# Minibinder variants against the thioesterase PaaI

The target was hydroxyphenylacetyl-CoA thioesterase PaaI from Pseudomonadota.

Target sequence: MTTNPTTDTLDPDALARMTAQTMYEADACSRALGIEIVDVRAGYACLRMPVRADFLNGHQICHGGLIFTLADSTFAFACNSYNVNTVAAGCSIEYLRPVHGGDVLTAEATEQTRSGRHGIYDIRVTNRAGETVAMFRGKSAQIKGTVIPEDR

Starting binder sequence: MDKLLKAFEEALKNGEYSLAFRYLRSLKRRGEREEAREVIERVNEEGGFPNRFFYRSFLDYLEQ

Co-folded model of the target and the binder:
Amino acid sequence: MTTNPTTDTLDPDALARMTAQTMYEADACSRALGIEIVDVRAGYACLRMPVRADFLNGHQICHGGLIFTLADSTFAFACNSYNVNTVAAGCSIEYLRPVHGGDVLTAEATEQTRSGRHGIYDIRVTNRAGETVAMFRGKSAQIKGTVIPEDR
Amino acid sequence: MDKLLKAFEEALKNGEYSLAFRYLRSLKRRGEREEAREVIERVNEEGGFPNRFFYRSFLDYLEQ
Repeated sequence: MTTNPTTDTLDPDALARMTAQTMYEADACSRALGIEIVDVRAGYACLRMPVRADFLNGHQICHGGLIFTLADSTFAFACNSYNVNTVAAGCSIEYLRPVHGGDVLTAEATEQTRSGRHGIYDIRVTNRAGETVAMFRGKSAQIKGTVIPEDR
Repeated sequence: MDKLLKAFEEALKNGEYSLAFRYLRSLKRRGEREEAREVIERVNEEGGFPNRFFYRSFLDYLEQ
């Protein structure tokens, strides 16, 4: 219904990029982990995370919780890319390969469908060699408000 | 440099991207597109953006 004057003339991908920057500005968690935006477009996000030594568990592989955080953050950027506040309604992750220190993980979220206020997103996490280390599926639910604050 | 351009540059350098976009919108409406571009390029040359995604996003907004 209402439009934000700052955003109301943007093409969808320009809106997505602006929305992503607003989200990243407020995302202390992603910044603390060294998660970087590679690209965001309407319904799509690509983020990257170097695997630091302090991410490793006692078996010297990356903690699954940090792989989850990268995938979850990537999901959030993709589903919020329409500038409508969006939260996770549910998700699942499958861990396929161990991740070693010094690697760089890339997470790529693609929208599979959107119906009403709900969306389904698949996130593939790959290592530096291009091997899939995890697959994540998120169910999103749009809620009230916009990501970019409304102008008065 | 006028006050709006200076405020825009400061917002970019401080990572206040929501505010920076609002200033950029005002600059576009005032017909100061070239001046805004020069600020974006200067900030980029000085390493003031976190990466190319942020730099390109401000350029893309300006070009619309």

All structures, and every verdict on whether a mutation helped or hurt binding, came from computation rather than measurement.

## Variant 1: E16D+F54W

With E16D+F54W in place, the starting design, which served as the first parent, remained the better predicted binder. The mutations shortened an acidic loop residue and enlarged a ring in binder helix 4. Neither sequence could be placed reliably on the target, so contacts offered no explanation.

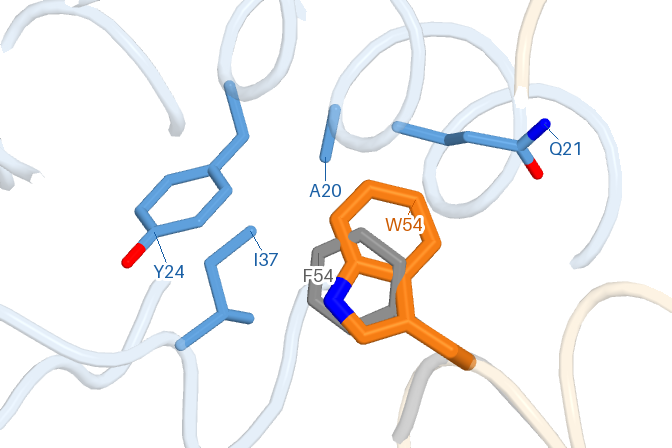
F54W is shown with target A20, Q21, Y24 and I37, with the old side chain gray, the new one orange and target residues blue. In every panel, a dashed line is a polar contact in that particular model; the text counts only contacts that most of the models share.

## Variant 2: R25Y+R52D

The R25Y+R52D mutant was predicted to bind more avidly than the parent and replaced it. The binder now had a well-defined placement. Y25, in helix 2, packed against target P5 and T6, while D52, in helix 4, made no lasting contact. Aromatic rings sit well against proline, which may have helped, but removing two arginines also lowered the binder's charge, and neither mutation was tested alone.

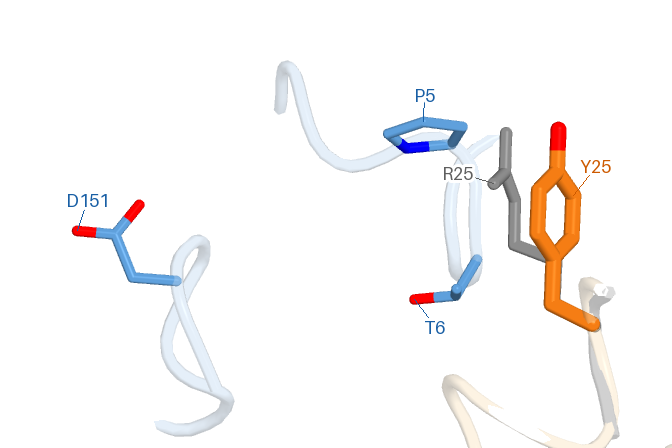
R25Y is shown with target P5, T6 and D151.

## Variant 3: N51H+F54H

N51H+F54H amounted to a downgrade in predicted binding. In the parent, binder loop residue N51 hydrogen-bonded to the backbone of target I37, and F54 lay against target Q21, Y24 and I37. With both histidines, the binding geometry became uncertain. Histidine offers less nonpolar surface than phenylalanine, which may have mattered with these particular neighbors.

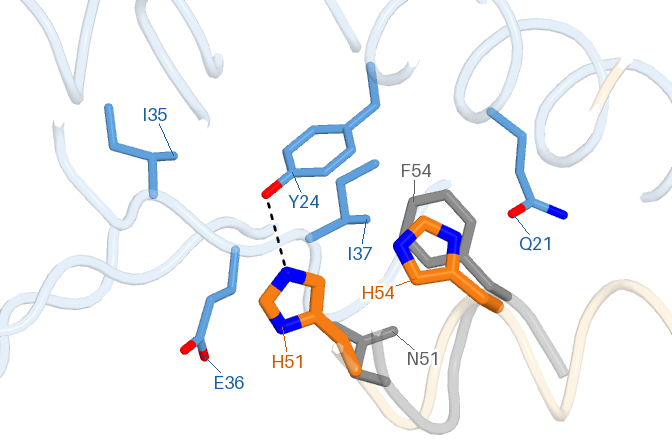
F54H and N51H are shown with target Q21, Y24, I35, E36 and I37.

## Variant 4: Y17H+L19E+F58L

Against Y17H+L19E+F58L, the parent was expected to be the better binder. Binder Y17, in helix 2, and F58, in helix 4, had both rested on target Q21, and the Y17 backbone had hydrogen-bonded to target E25. L19 had no consistent partner. The variant could not be positioned with confidence, perhaps because it shrank Y17 or put a charge in place of a leucine that supported the fold.

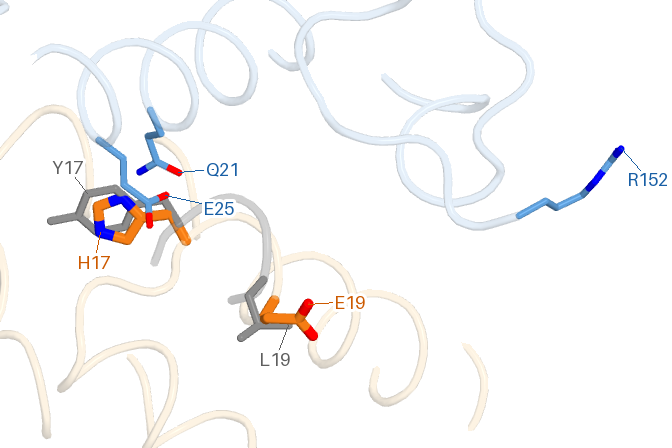
Y17H and L19E are shown with target Q21, E25 and R152.

## Variant 5: F21M+F54T

The F21M+F54T mutant was predicted to bind far less avidly than the parent. Binder F21, in helix 2, had covered target M18 and Q21, while F54 had reached target Q21, Y24 and I37. No dependable complex emerged. Threonine is short and a poor helix former, and methionine probably replaced only part of the lost packing.

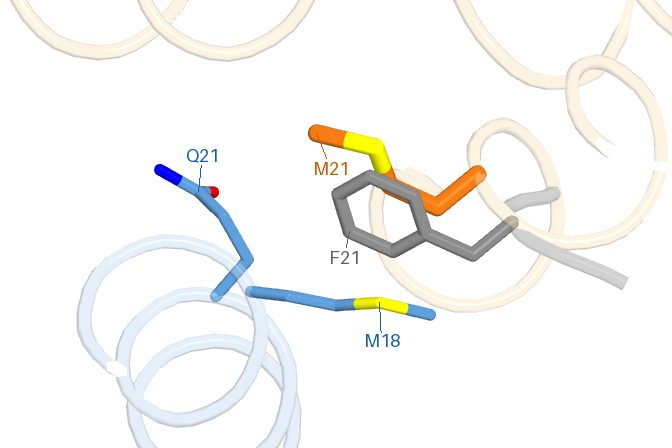
F21M is shown with target M18 and Q21.

## Variant 6: F21L+F53Y

F21L+F53Y was a large step down in modelled binding and left the binder's position unresolved. Besides shortening F21, it altered binder F53, in helix 4, which had nestled among target R17, A20, I37, D39 and V40. That partly nonpolar site may have lacked room or a hydrogen-bond partner for tyrosine's hydroxyl, although F21L could also have been responsible.

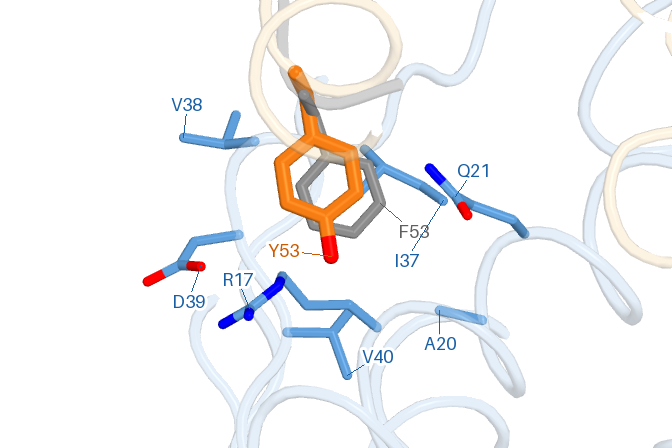
F53Y is shown with target R17, A20, Q21, I37, V38, D39 and V40.

## Variant 7: Y17G+F53L+F54E

With Y17G+F53L+F54E, the parent stayed far ahead in predicted binding. Binder Y17, F53 and F54 had together spanned target R17, A20, Q21, Y24 and the strand around I37. Without their rings, no clear binding mode remained. Glycine may also have weakened helix 2, and glutamate put a charge where a nonpolar ring had packed.

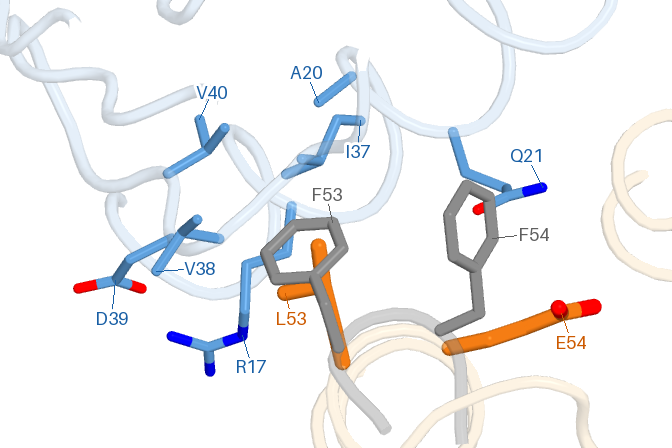
F53L and F54E are shown with target R17, A20, Q21, I37, V38, D39 and V40.

## Variant 8: F53Y+R56K+Q64F

The F53Y+R56K+Q64F mutant was expected to bind much more weakly than the parent and had no reliable placement. Binder R56, in helix 4, had only grazed target V38. The terminal Q64 had touched target L10 and hydrogen-bonded to target D11, a bond that phenylalanine's side chain cannot make. F53Y had again accompanied a large loss, which cast suspicion on the hydroxyl without isolating it.

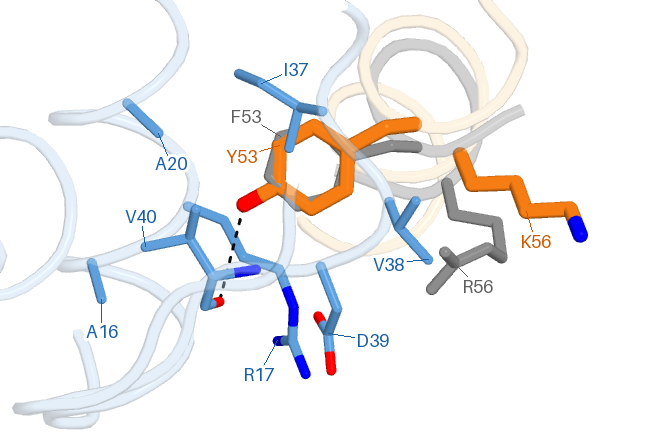
F53Y and R56K are shown with target A16, R17, A20, I37, V38, D39 and V40.

## Variant 9: F21R+N51H+F58L

F21R+N51H+F58L counted as an upgrade to predicted binding and became the parent. Binder R21 kept the packing on target M18, extended to target T6 and I148, and hydrogen-bonded to target T22. Arginine's long stem and polar tip appeared to suit this mixed surface. H51 preserved the bond to the target I37 backbone, packed against target Y24, E36 and I37, and hydrogen-bonded to Y24. L58 only brushed target Q21.

Elsewhere, binder R56 gained a hydrogen bond to the target V38 backbone, while F54 left target I37 and S57 lost its bond to target Q21. N51H and F58L had each appeared in a weaker variant, so their value evidently depended on the accompanying mutations.

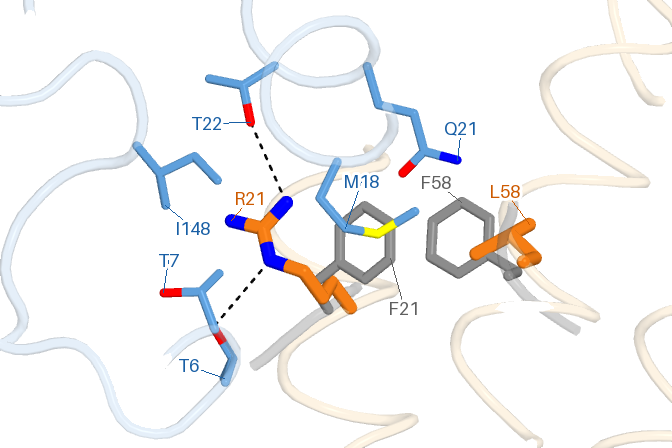
F21R and F58L are shown with target T6, T7, M18, Q21, T22 and I148.

## Variant 10: R21L+R56L+L58D

Set against R21L+R56L+L58D, the parent was by far the better predicted binder. Leucine side chains could supply neither binder R21's hydrogen bond to target T22 nor R56's to the target V38 backbone. L58 had contributed little contact, but aspartate is unfavorable within a helix. Any of these could explain why the model no longer settled on a complex.

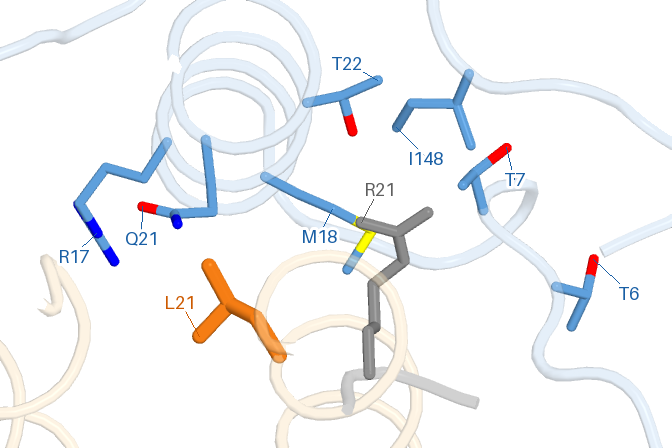
R21L is shown with target T6, T7, R17, M18, Q21, T22 and I148.

## Variant 11: F54Y+L58V+Y61F

The F54Y+L58V+Y61F mutant was predicted to bind far less well than the parent, with no trustworthy orientation. Binder Y61, in helix 4, had packed against target T6, L10 and M18 and hydrogen-bonded to the T6 backbone, using the hydroxyl that phenylalanine lacks. Adding a hydroxyl to F54 may have crowded its site by target Q21 and Y24. L58V changed only a marginal contact.

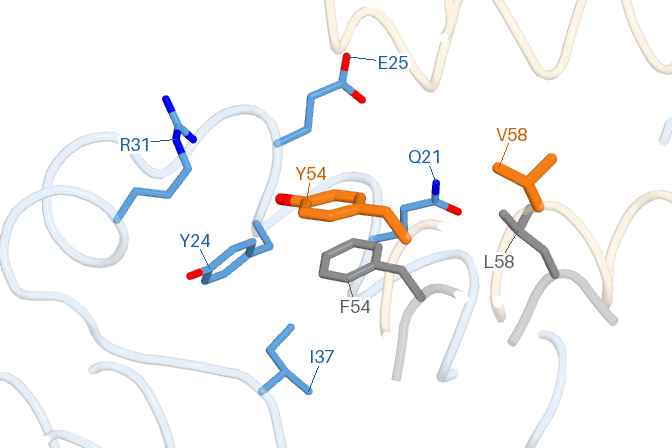
F54Y and L58V are shown with target Q21, Y24, E25, R31 and I37.

## Variant 12: F54W+S57N+D60Y

F54W+S57N+D60Y was a major downgrade to computed binding, and the interface became undefined. In binder helix 4, S57 had packed against target R17, and D60 had formed a salt bridge with it. Tyrosine removed that charge pairing, while tryptophan may have been too bulky beside target Q21 and Y24.

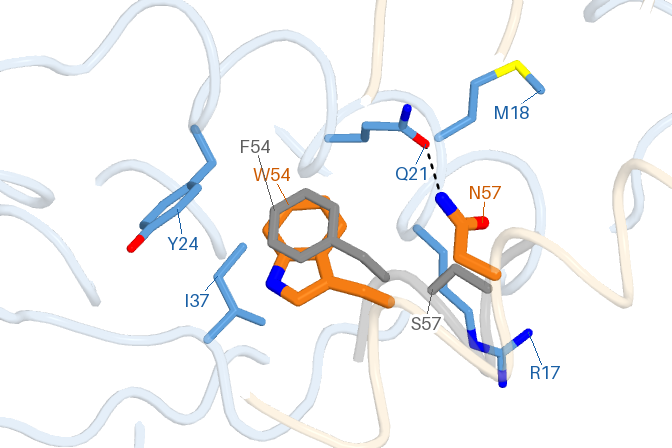
F54W and S57N are shown with target R17, M18, Q21, Y24 and I37.

## Variant 13: F54H+S57V+D60E

With F54H+S57V+D60E, the parent was outperformed in predicted binding, and this variant took its place. Binder H54 stayed against target Y24 and hydrogen-bonded to target Q21 through both side chain and backbone. V57 packed on target Q21 as well as R17. The longer E60 kept the salt bridge to target R17 and reached target A14.

Binder R21 and F53 also gained contacts with target Q21, although R21 drew away from target T6 and I148, and Y25 from T6. The gain plausibly came from a closer fit around target Q21. F54H had been part of the weaker variant 3, so histidine was not an improvement in every setting.

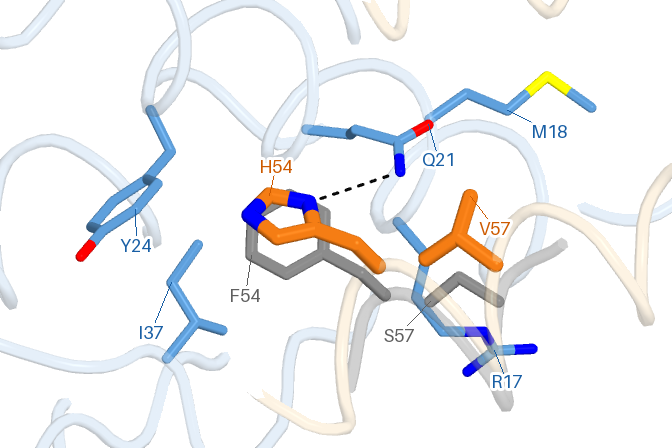
F54H and S57V are shown with target R17, M18, Q21, Y24 and I37.

## Variant 14: Y17F+R22W+R56L

The Y17F+R22W+R56L mutant was expected to bind far less avidly than the parent. Binder F17 only skimmed target Q21 and lacked Y17's backbone bond to target E25. R22, in helix 2, had lightly touched target N4, T6, P149 and D151, whereas W22 made no persistent contact. L56 packed on target R17 but gave up the bond to the target V38 backbone. Binder S18 also lost its bond to target T22. The added nonpolar surface apparently did not make up for the missing hydrogen bonds.

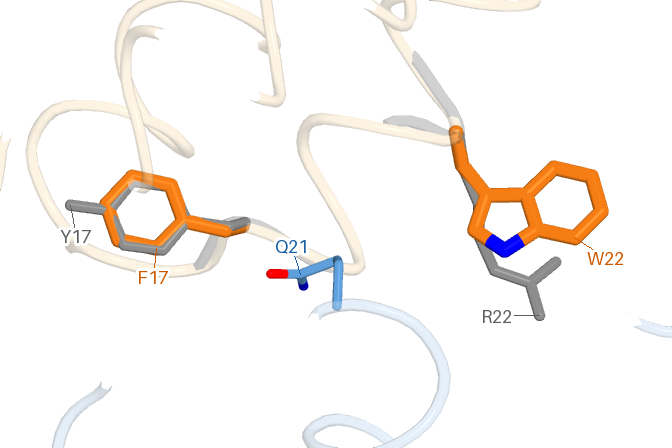
R22W and Y17F are shown with target Q21, with the old binder laid onto the new pose.

## Variant 15: E16N+R21L+L58A

E16N+R21L+L58A came out as a step back in predicted binding. Binder L21 still packed on target M18 but lost arginine's hydrogen bonds to target Q21 and T22, the likeliest cause. N16 grazed target E25 just as E16 had, and A58 gave up a faint contact with target Q21.

Binder H51 traded packing on target Y24 for a bond to target E36. H54 exchanged its backbone bond to target Q21 for packing, and Y25 regained target T6.

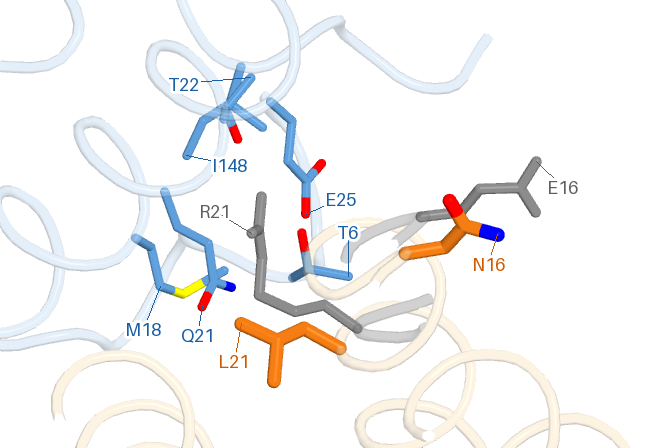
R21L and E16N are shown with target T6, M18, Q21, T22, E25 and I148.

## Variant 16: K13R+E41D

With K13R+E41D, the parent was overtaken in predicted binding, and both mutations were kept. Binder positions 13 and 41, in helices 1 and 3, retained their charges and made no sustained target contact before or after. H51 recovered the bond to the target I37 backbone seen in variant 9, and H54 lost its side-chain bond to target Q21. These small shifts did not explain the gain.

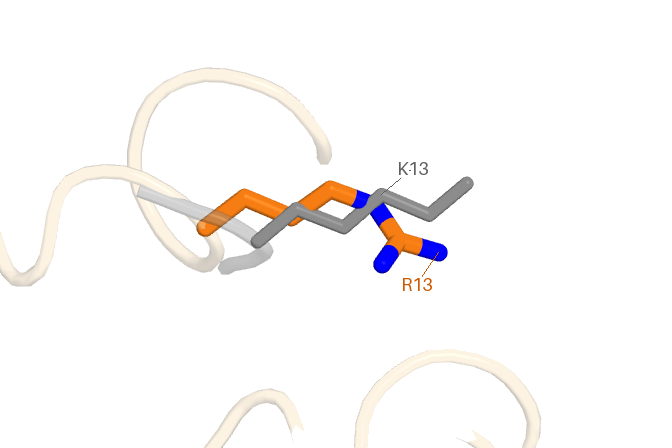
K13R is shown, with no target residue close enough to be drawn.

## The resulting design and what PaaI favors

Variant 16 was the best design overall, with a confidently modelled interface and far better predicted binding than the start. It carried R25Y+R52D, F21R+N51H+F58L, F54H+S57V+D60E and K13R+E41D.

Final binder sequence: MDKLLKAFEEALRNGEYSLARRYLYSLKRRGEREEAREVIDRVNEEGGFPHDFHYRVLLEYLEQ

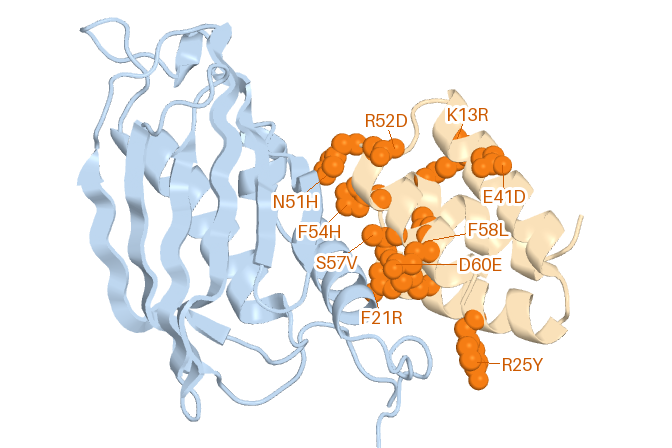
The whole final complex is shown with the target pale blue, the binder pale orange and side chains that differ from the start as orange spheres.

Since mutations always came in groups, the preferences at single positions are inferences. The predictions favored binder helices 2 and 4 closing around the target helix that carries R17, M18 and Q21.

In binder helix 4, they favored phenylalanine at 53 against target R17, A20, Q21 and I37, and a compact ring at 54 against target Y24. A small nonpolar residue suited 57, and tyrosine at 61 covered target T6 and M18. An acid at 60 paired with target R17, though E60 also lay near the like-charged target D11. Binder H51 and R56 held the target strand through the backbone of I37 and V38.

In binder helix 2, the predictions favored arginine at 21, packing on target M18 while hydrogen-bonding to target Q21 and T22. Binder Y17 and Y25 rested on target Q21 and P5, respectively. Binder S18 bonded to target T22 and E25, and R22 to the target P149 backbone and D151.

The changes to avoid were those found only in weaker predicted binders: replacing binder Y17, F53 or R56, putting leucine or methionine at 21, and giving 54 a larger ring or none. Removing the acid at 60 or the hydroxyl at 61 also looked unfavorable, each on the evidence of one variant.